The target is a CENP-V/GFA domain-containing protein from Azospirillum: MSDGGVLVGGVLAGGCLCGALGYTVTERPMGVVNCHCGQCRRFHGHFGAYITVPRTAVAVSDAEGTLSWYRSSAKAQRGFCARCGSSLFWNGDGSNLFDVAAGSLDQPTGLATLRHIHVADKADYYTIDDGLERFPQGAPEPP

The starting design is a 68-residue minibinder: GEEADREYLEEYLSEMMRNDPQYPMLISEGEVEDFVENLSGDELQEFVDAIENGEDILELLWRKRAAQ

Backbone model:
């Protein structure tokens, strides 16, 4: 089965709720990693479910200039559509990788969840019962 | 030697997972030993060279994980 509704040269495609932002992903991600940290909870309204691919594998279409970036930490930014509020991207400064919110991908994706990270920061209103690996990993400790 | 380089890379990845949140996005602690064991000698050297040159290895890690 195909990896989703890819239309032009990509493996996957997606975009924001209103359609002003679109993207294609030209290399297949390994799967989805769920990040339960507080920033992801606030930015996505629950937790962050991300695919990770090389930055060069993502082509963004934004003819109306709705992509906006919020600097969420000293070394990272989060991308969203300023028109509809859809939370789409996470990017570390200087990184050759790019994270895309899996919920913004066109269905079907053919992807599966691989694991959970930052579960020490998980909200108290849900449980994780899927049997996948969990990593408590909080913020990095500086020396 | 090649075994010393494998141990070096394993320790490096474990340390980076504590210090850089992008690493847990690509590999779990339980996968590190198998991942490094399955690298060819040339691939292993590619990692070691990049680290010694102070280069970011996240894309290299992604590509080698995707290939396995």
């Amino acid at each position: 089965m195909s990896d989703g509704g890819v239309l032009v040269g990509g493996v996957l495609a997606g975009g924001c709720l209103c359609g002003a932002l679109g993207y294609t992903v030209t290399e297949r991600p390994m799967g989805v990693v769920n990040c339960h940290c507080g920033q992801c909870r606030r930015f996505h309204g629950h937790f962050g479910a991300y695919i990770t691919v090389p930055r060069t594998a993502v082509a963004v279409s934004d003819a109306e200039g709705t992509l906006s970036w919020y600097r969420s930490s000293a070394k990272a930014q989060r991308g969203f559509c300023a028109r509809c509020g859809s939370s789409l991207f996470w990017n570390g400064d200087g990184s050759n990788l790019f994270d895309v919110a899996a919920g913004s991908l066109d269905q079907p994706t053919g992807l599966a969840t691989l694991r959970h990270i930052h579960v020490a920061d998980k909200a108290d209103y849900y449980t994780i019962d899927d049997g996948l690996e969990r990593f408590p990993q909080g913020a990095p400790e500086p020396p | 030697g090649e075994e010393a380089d494998r141990e070096y890379l394993e320790e490096y990845l474990s340390e980076m997972m504590r210090n850089d949140p992008q690493y847990p996005m690509l590999i779990s602690e339980g996968e590190v030993e198998d991942f490094v064991e399955n690298l060819s000698g040339d691939e292993l050297q590619e990692f070691v060279d990049a680290i010694e040159n102070g280069e970011d290895i996240l894309e290299l890690l992604w590509r080698k994980r995707a290939a396995q």

The site is a patch of target strands, including V33, T52 and L97, bordered by loops carrying M30, R115, E133 and F135. The binder meets it mainly through helices 2 and 5. Every structure and change in binding described here is computed rather than measured. Each step makes swaps in the parent sequence, the best binder design so far.

We begin with S to G at position 28, a loop serine that hydrogen bonds to target E133 and rests on F135. Predicted binding is reduced. No reliable pose emerges, but the likely cost is losing those contacts with nothing to replace them.

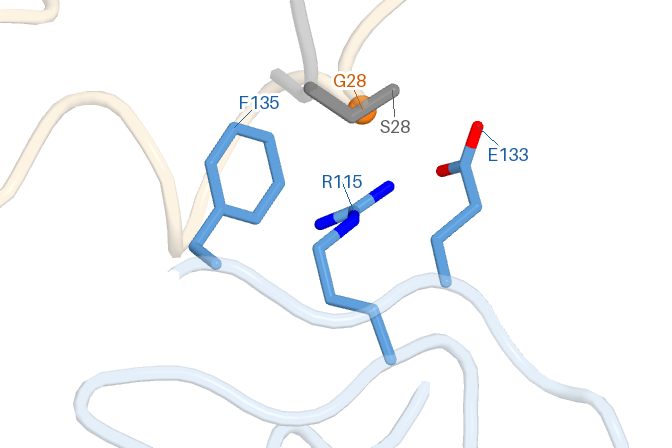
S to G at position 28, with the old side chain gray, the new residue orange and target R115, E133 and F135 blue. These views use one predicted model apiece and draw its polar contacts as dashes; the text follows the consensus of the predictions, so the two can differ.

Step 2 alters helix 5: E to N at position 59, W to Y at 62, R to W at 63 and R to M at 65. E59 touches target N96, W62 lies across the target around T52, R63 pairs with target E27, and R65 touches target M30. The variant is a poorer predicted binder and cannot be placed with confidence. Losing the broad tryptophan ring may matter, though the swaps cannot be separated.

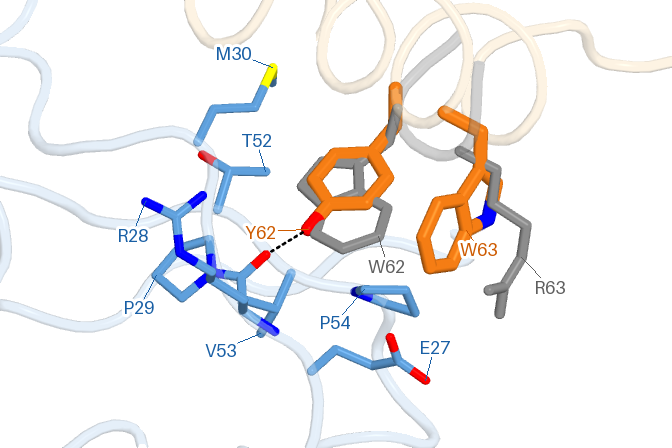
W to Y at position 62 and R to W at 63, near target E27, M30, T52 and P54.

Next come Q to A at position 22 and L to F at 58. The glutamine touches target W90 and hydrogen bonds to S95, while the leucine meets target L97. Predicted affinity decreases sharply. The pose is uncertain; either the lost glutamine contacts or crowding by phenylalanine could be responsible.

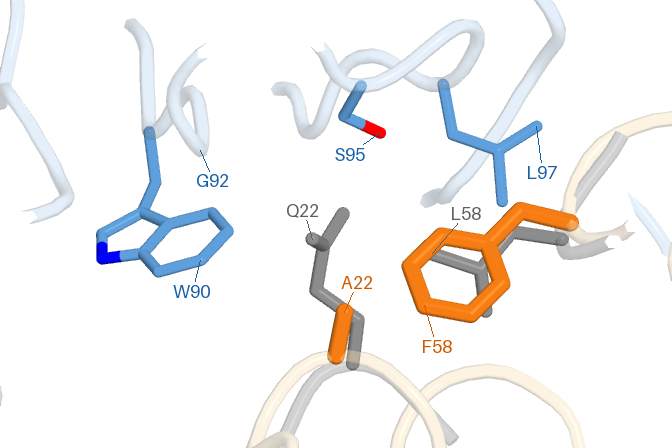
Q to A at position 22 and L to F at 58, with target W90, S95 and L97.

Step 4 combines M to T at position 25, I to M at 27, E to L at 59 and R to T at 65. M25 sits against target V33, Y50 and I117, I27 grazes target R115, and the other two touch target N96 and M30. The set is predicted to be harmful. There is no dependable pose, but threonine may be too short to cover methionine's hydrophobic patch.

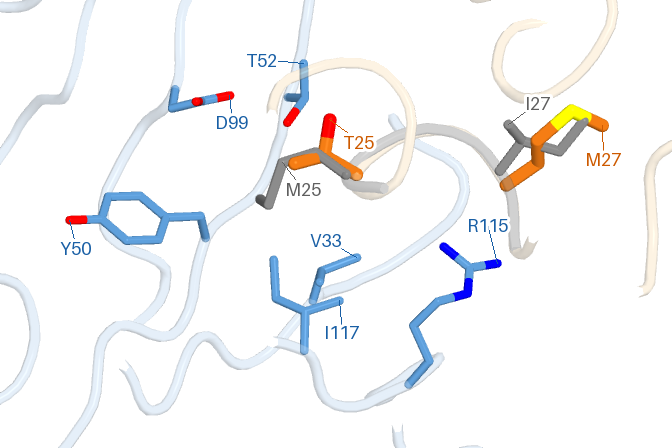
M to T at position 25 and I to M at 27, with target V33, Y50, R115 and I117.

Step 5 swaps Q to Y at position 22, the helix 2 residue beside target W90 and S95. Predicted binding is essentially unchanged, so the starting design remains the parent sequence. Tyrosine reaches more of the target, including T52 and D99, and hydrogen bonds to the backbone of target G92 and L97. The contacts do not explain why this brings no gain.

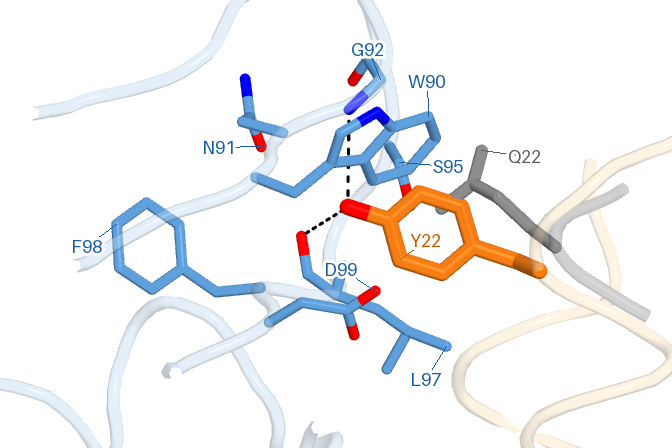
Q to Y at position 22, among target W90, G92, S95, L97 and D99.

Step 6 brings R to Y at position 18, P to S at 24, S to G at 28 and G to S at 30. R18 only brushes target P140 and E141, P24 lies against target I117 and Q137, S28 meets target E133 and F135, and G30 has no lasting partner. Predicted binding is improved, and this becomes the parent sequence. Y18 and S24 now rest on target F135, while S30 and the backbone of E29 hydrogen bond to target E133. These contacts plausibly make up for the serine at 28, whose loss alone is predicted to be harmful, but no single swap can take the credit.

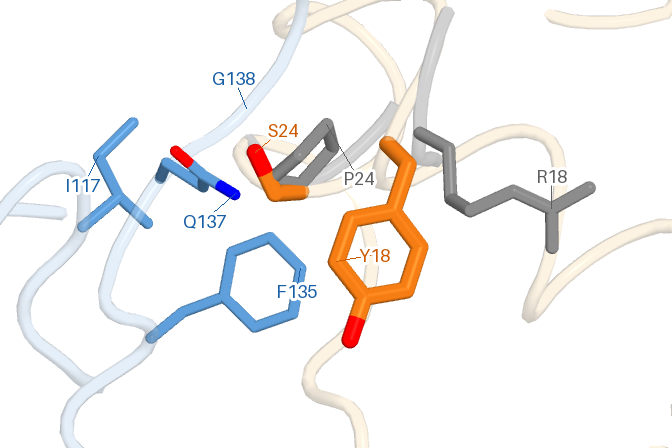
P to S at position 24 and R to Y at 18, with target I117, F135 and Q137.

Then comes I to E at position 27, a loop residue that only grazes target R115. The result is a much poorer predicted binder, with no trustworthy pose. So slight a contact hardly explains this. Isoleucine may support the binder's own loop, or the new charge may be repelled by target E133.

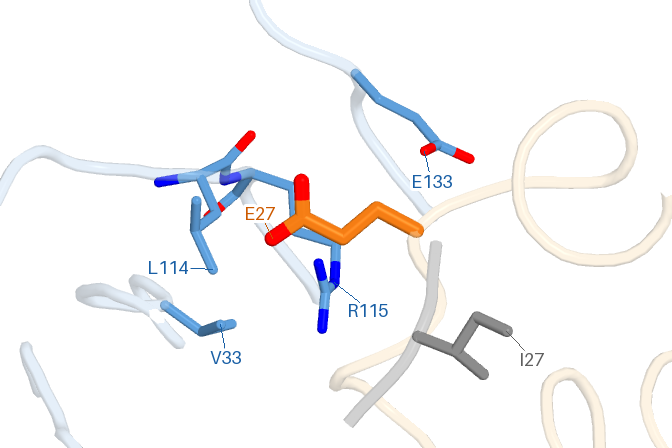
I to E at position 27, laid onto the parent's pose beside target V33, R115 and E133.

Step 8 is E to L at position 31, where helix 3 forms a salt bridge with target R115. Predicted affinity decreases. Leucine finds no stable partner, which suggests that the charge pairing is what makes this position useful.

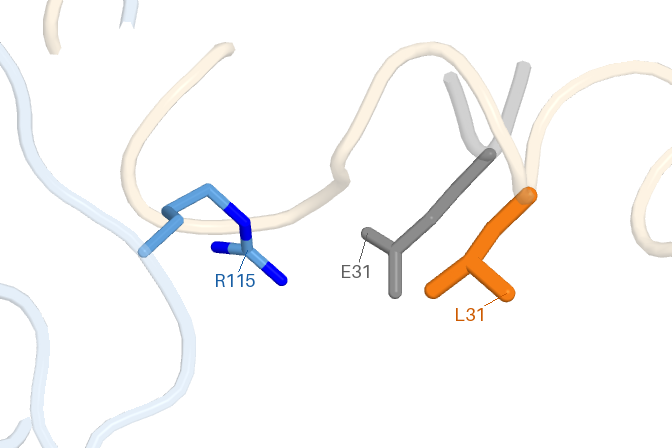
E to L at position 31, with target R115.

In step 9 the swap is A to K at position 66, a helix 5 alanine just within reach of target M30. It is predicted to be helpful and is carried forward. Lysine lies along target M30 and hydrogen bonds to the backbone of target R28. Its length probably suits this edge, offering a hydrocarbon stem to the methionine and an amine to a carbonyl beyond.

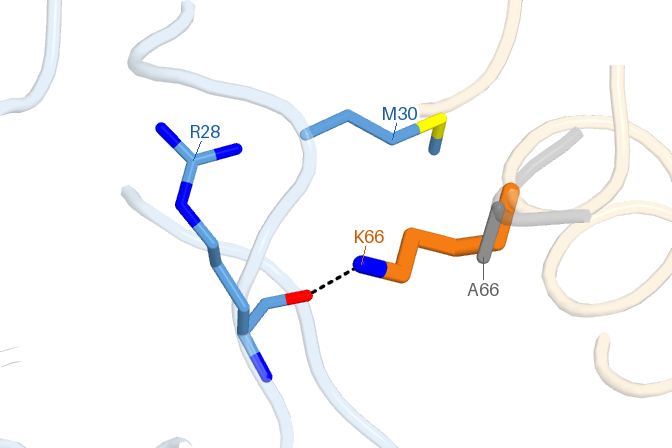
A to K at position 66, with target R28 and M30.

Step 10 makes N to E at position 19, a helix 1 residue without a regular target contact. The swap is predicted to be harmless but brings no clear gain and is not kept. Glutamate also stays clear of the target, the likely reason it matters so little.

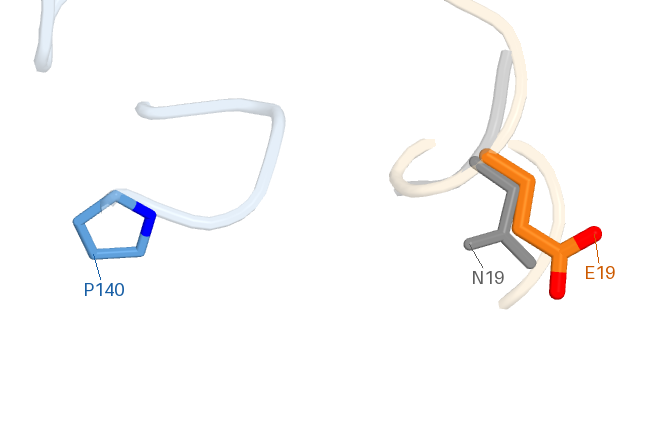
N to E at position 19, with target P140.

Step 11 joins N to D at position 19, L to V at 26, I to A at 27 and R to V at 63. N19 is off the interface, L26 sits on target T52 and L97, I27 skims target R115, and R63 pairs with target E27. Predicted binding is greatly reduced. V26 scarcely reaches the strands and V63 cannot form the salt bridge. Both losses probably count, as may shrinking residue 27.

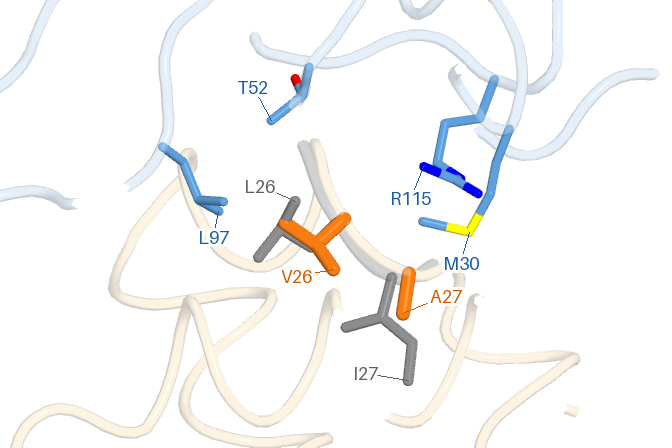
L to V at position 26 and I to A at 27, with target M30, T52, L97 and R115.

Step 12 pairs M to H at position 25, on the hydrophobic patch around target V33 and I117, with I to E at 27, beside target R115. Predicted affinity decreases steeply, and the model cannot settle on a pose. The glutamate alone has a large effect in step 7, so we learn little about histidine.

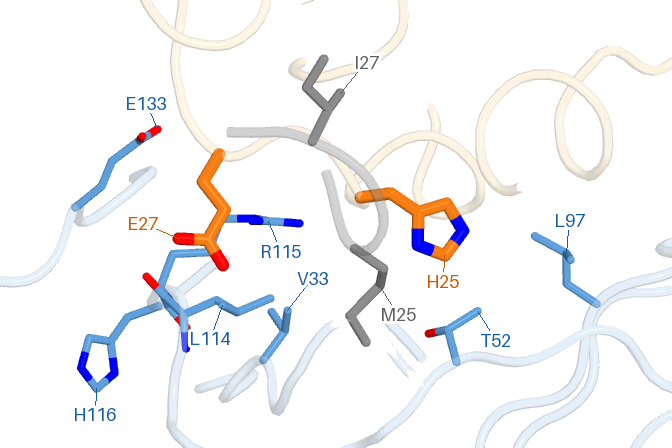
M to H at position 25 and I to E at 27, laid onto the parent's pose near target V33, R115 and E133.

Next are L to F at position 26 and R to L at 65. L26 contacts target T52 and L97, while R65 touches target M30 and lies near the like-charged target R115. Together the swaps are predicted to be very harmful. Both new side chains still meet the target, but the backbone hydrogen bonds from binder 25 and 26 to target R115 disappear. The larger ring may displace helix 2, outweighing any relief of charge repulsion, though neither swap is tested alone.

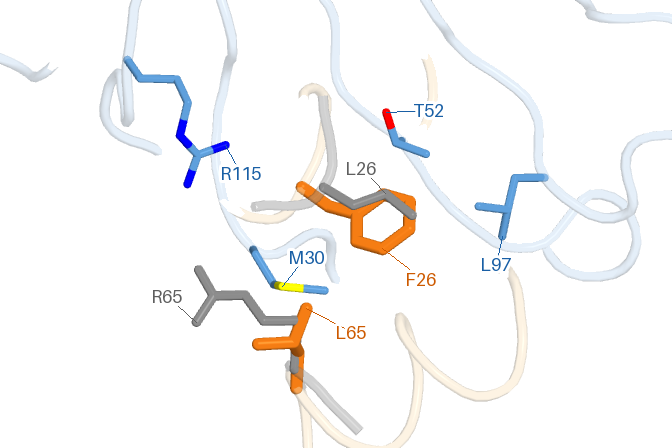
L to F at position 26 and R to L at 65, with target M30, T52, L97 and R115.

Step 14 is W to F at position 62. The tryptophan covers target E27, M30, T52, V53, P54 and L97 and hydrogen bonds to the T52 backbone. The variant is a far poorer predicted binder. Phenylalanine keeps only target V53 and P54, and a new salt bridge from K66 to target E27 does not compensate. The site appears to need the indole's breadth, its NH donor, or both.

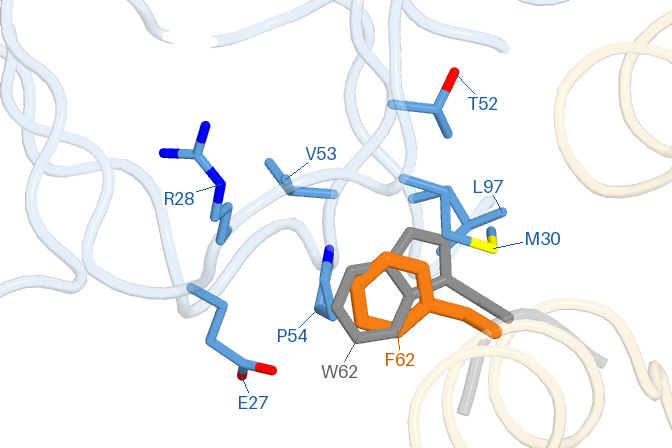
W to F at position 62, with target M30, T52, V53, P54 and L97.

Step 15 makes G to D at position 28 and E to F at 59. The glycine lightly touches target R115 and E133; the glutamate hydrogen bonds to target N96 and leans on L97. Predicted binding is strongly reduced. D28 meets target F135, F59 meets target P54, and the binder shifts, taking S24 off the target's R115 and F135 and bringing E31 near the like-charged target E133. Either swap could drive this movement.

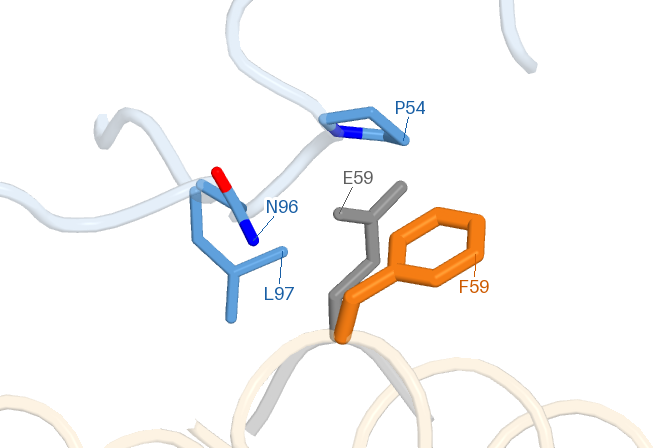
E to F at position 59, with target P54, N96 and L97.

Step 16 combines M to V at position 17, which rests on target F135, with P to S at 21, which brushes target I117, H118, Q137 and E141. Predicted affinity increases, and both swaps are kept. V17 retains the F135 contact and adds a backbone hydrogen bond to target Q137, while S21 hydrogen bonds to target H118. Together these seem to outweigh Q22 letting go of target W90 and S95.

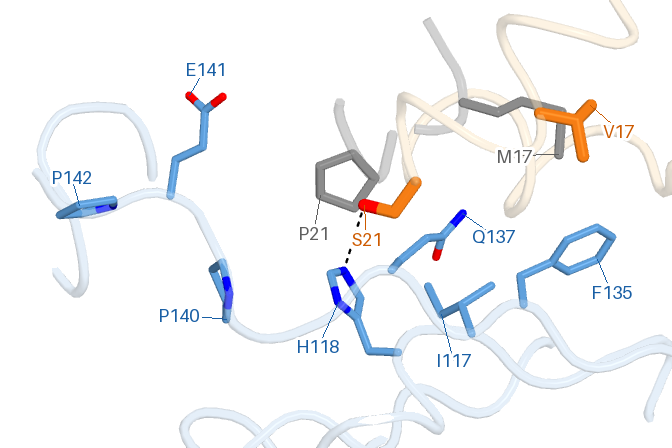
P to S at position 21 and M to V at 17, with target H118, F135 and Q137.

The best design carries the swaps from steps 6, 9 and 16 and is a far better predicted binder than the start, with a confidently modelled interface: GEEADREYLEEYLSEMVYNDSQYSMLIGESEVEDFVENLSGDELQEFVDAIENGEDILELLWRKRKAQ

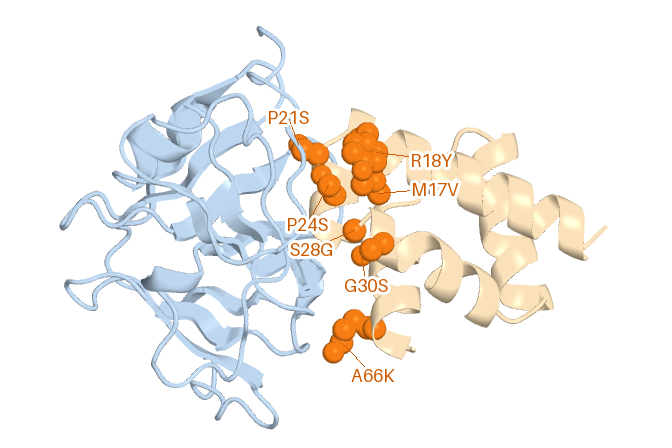
The whole final complex, with the target pale blue, the binder pale orange and side chains that differ from the start as orange spheres.

For this target, the predictions favor a closely fitted hydrophobic center on the strands: tryptophan at binder position 62 and, judging from combined swaps, leucine at 26 and methionine at 25. Around it they favor glutamate at 31 for target R115 and lysine at 66 for target R28 and M30, and probably E59 and R63 for target N96 and E27. Along the target loops bearing H118, E133, F135 and Q137, they favor V17, Y18 and small hydrogen-bonding serines at 21, 24 and 30, though these are supported only in groups.

They argue against shrinking the ring at 62, removing the charge at 31, placing glutamate at 27, or dropping the serine at 28 without another partner for target E133. Resizing residue 26 also looks risky. Glutamate at 19 and tyrosine at 22 are tolerated, but even the tyrosine's extra contacts bring no predicted gain.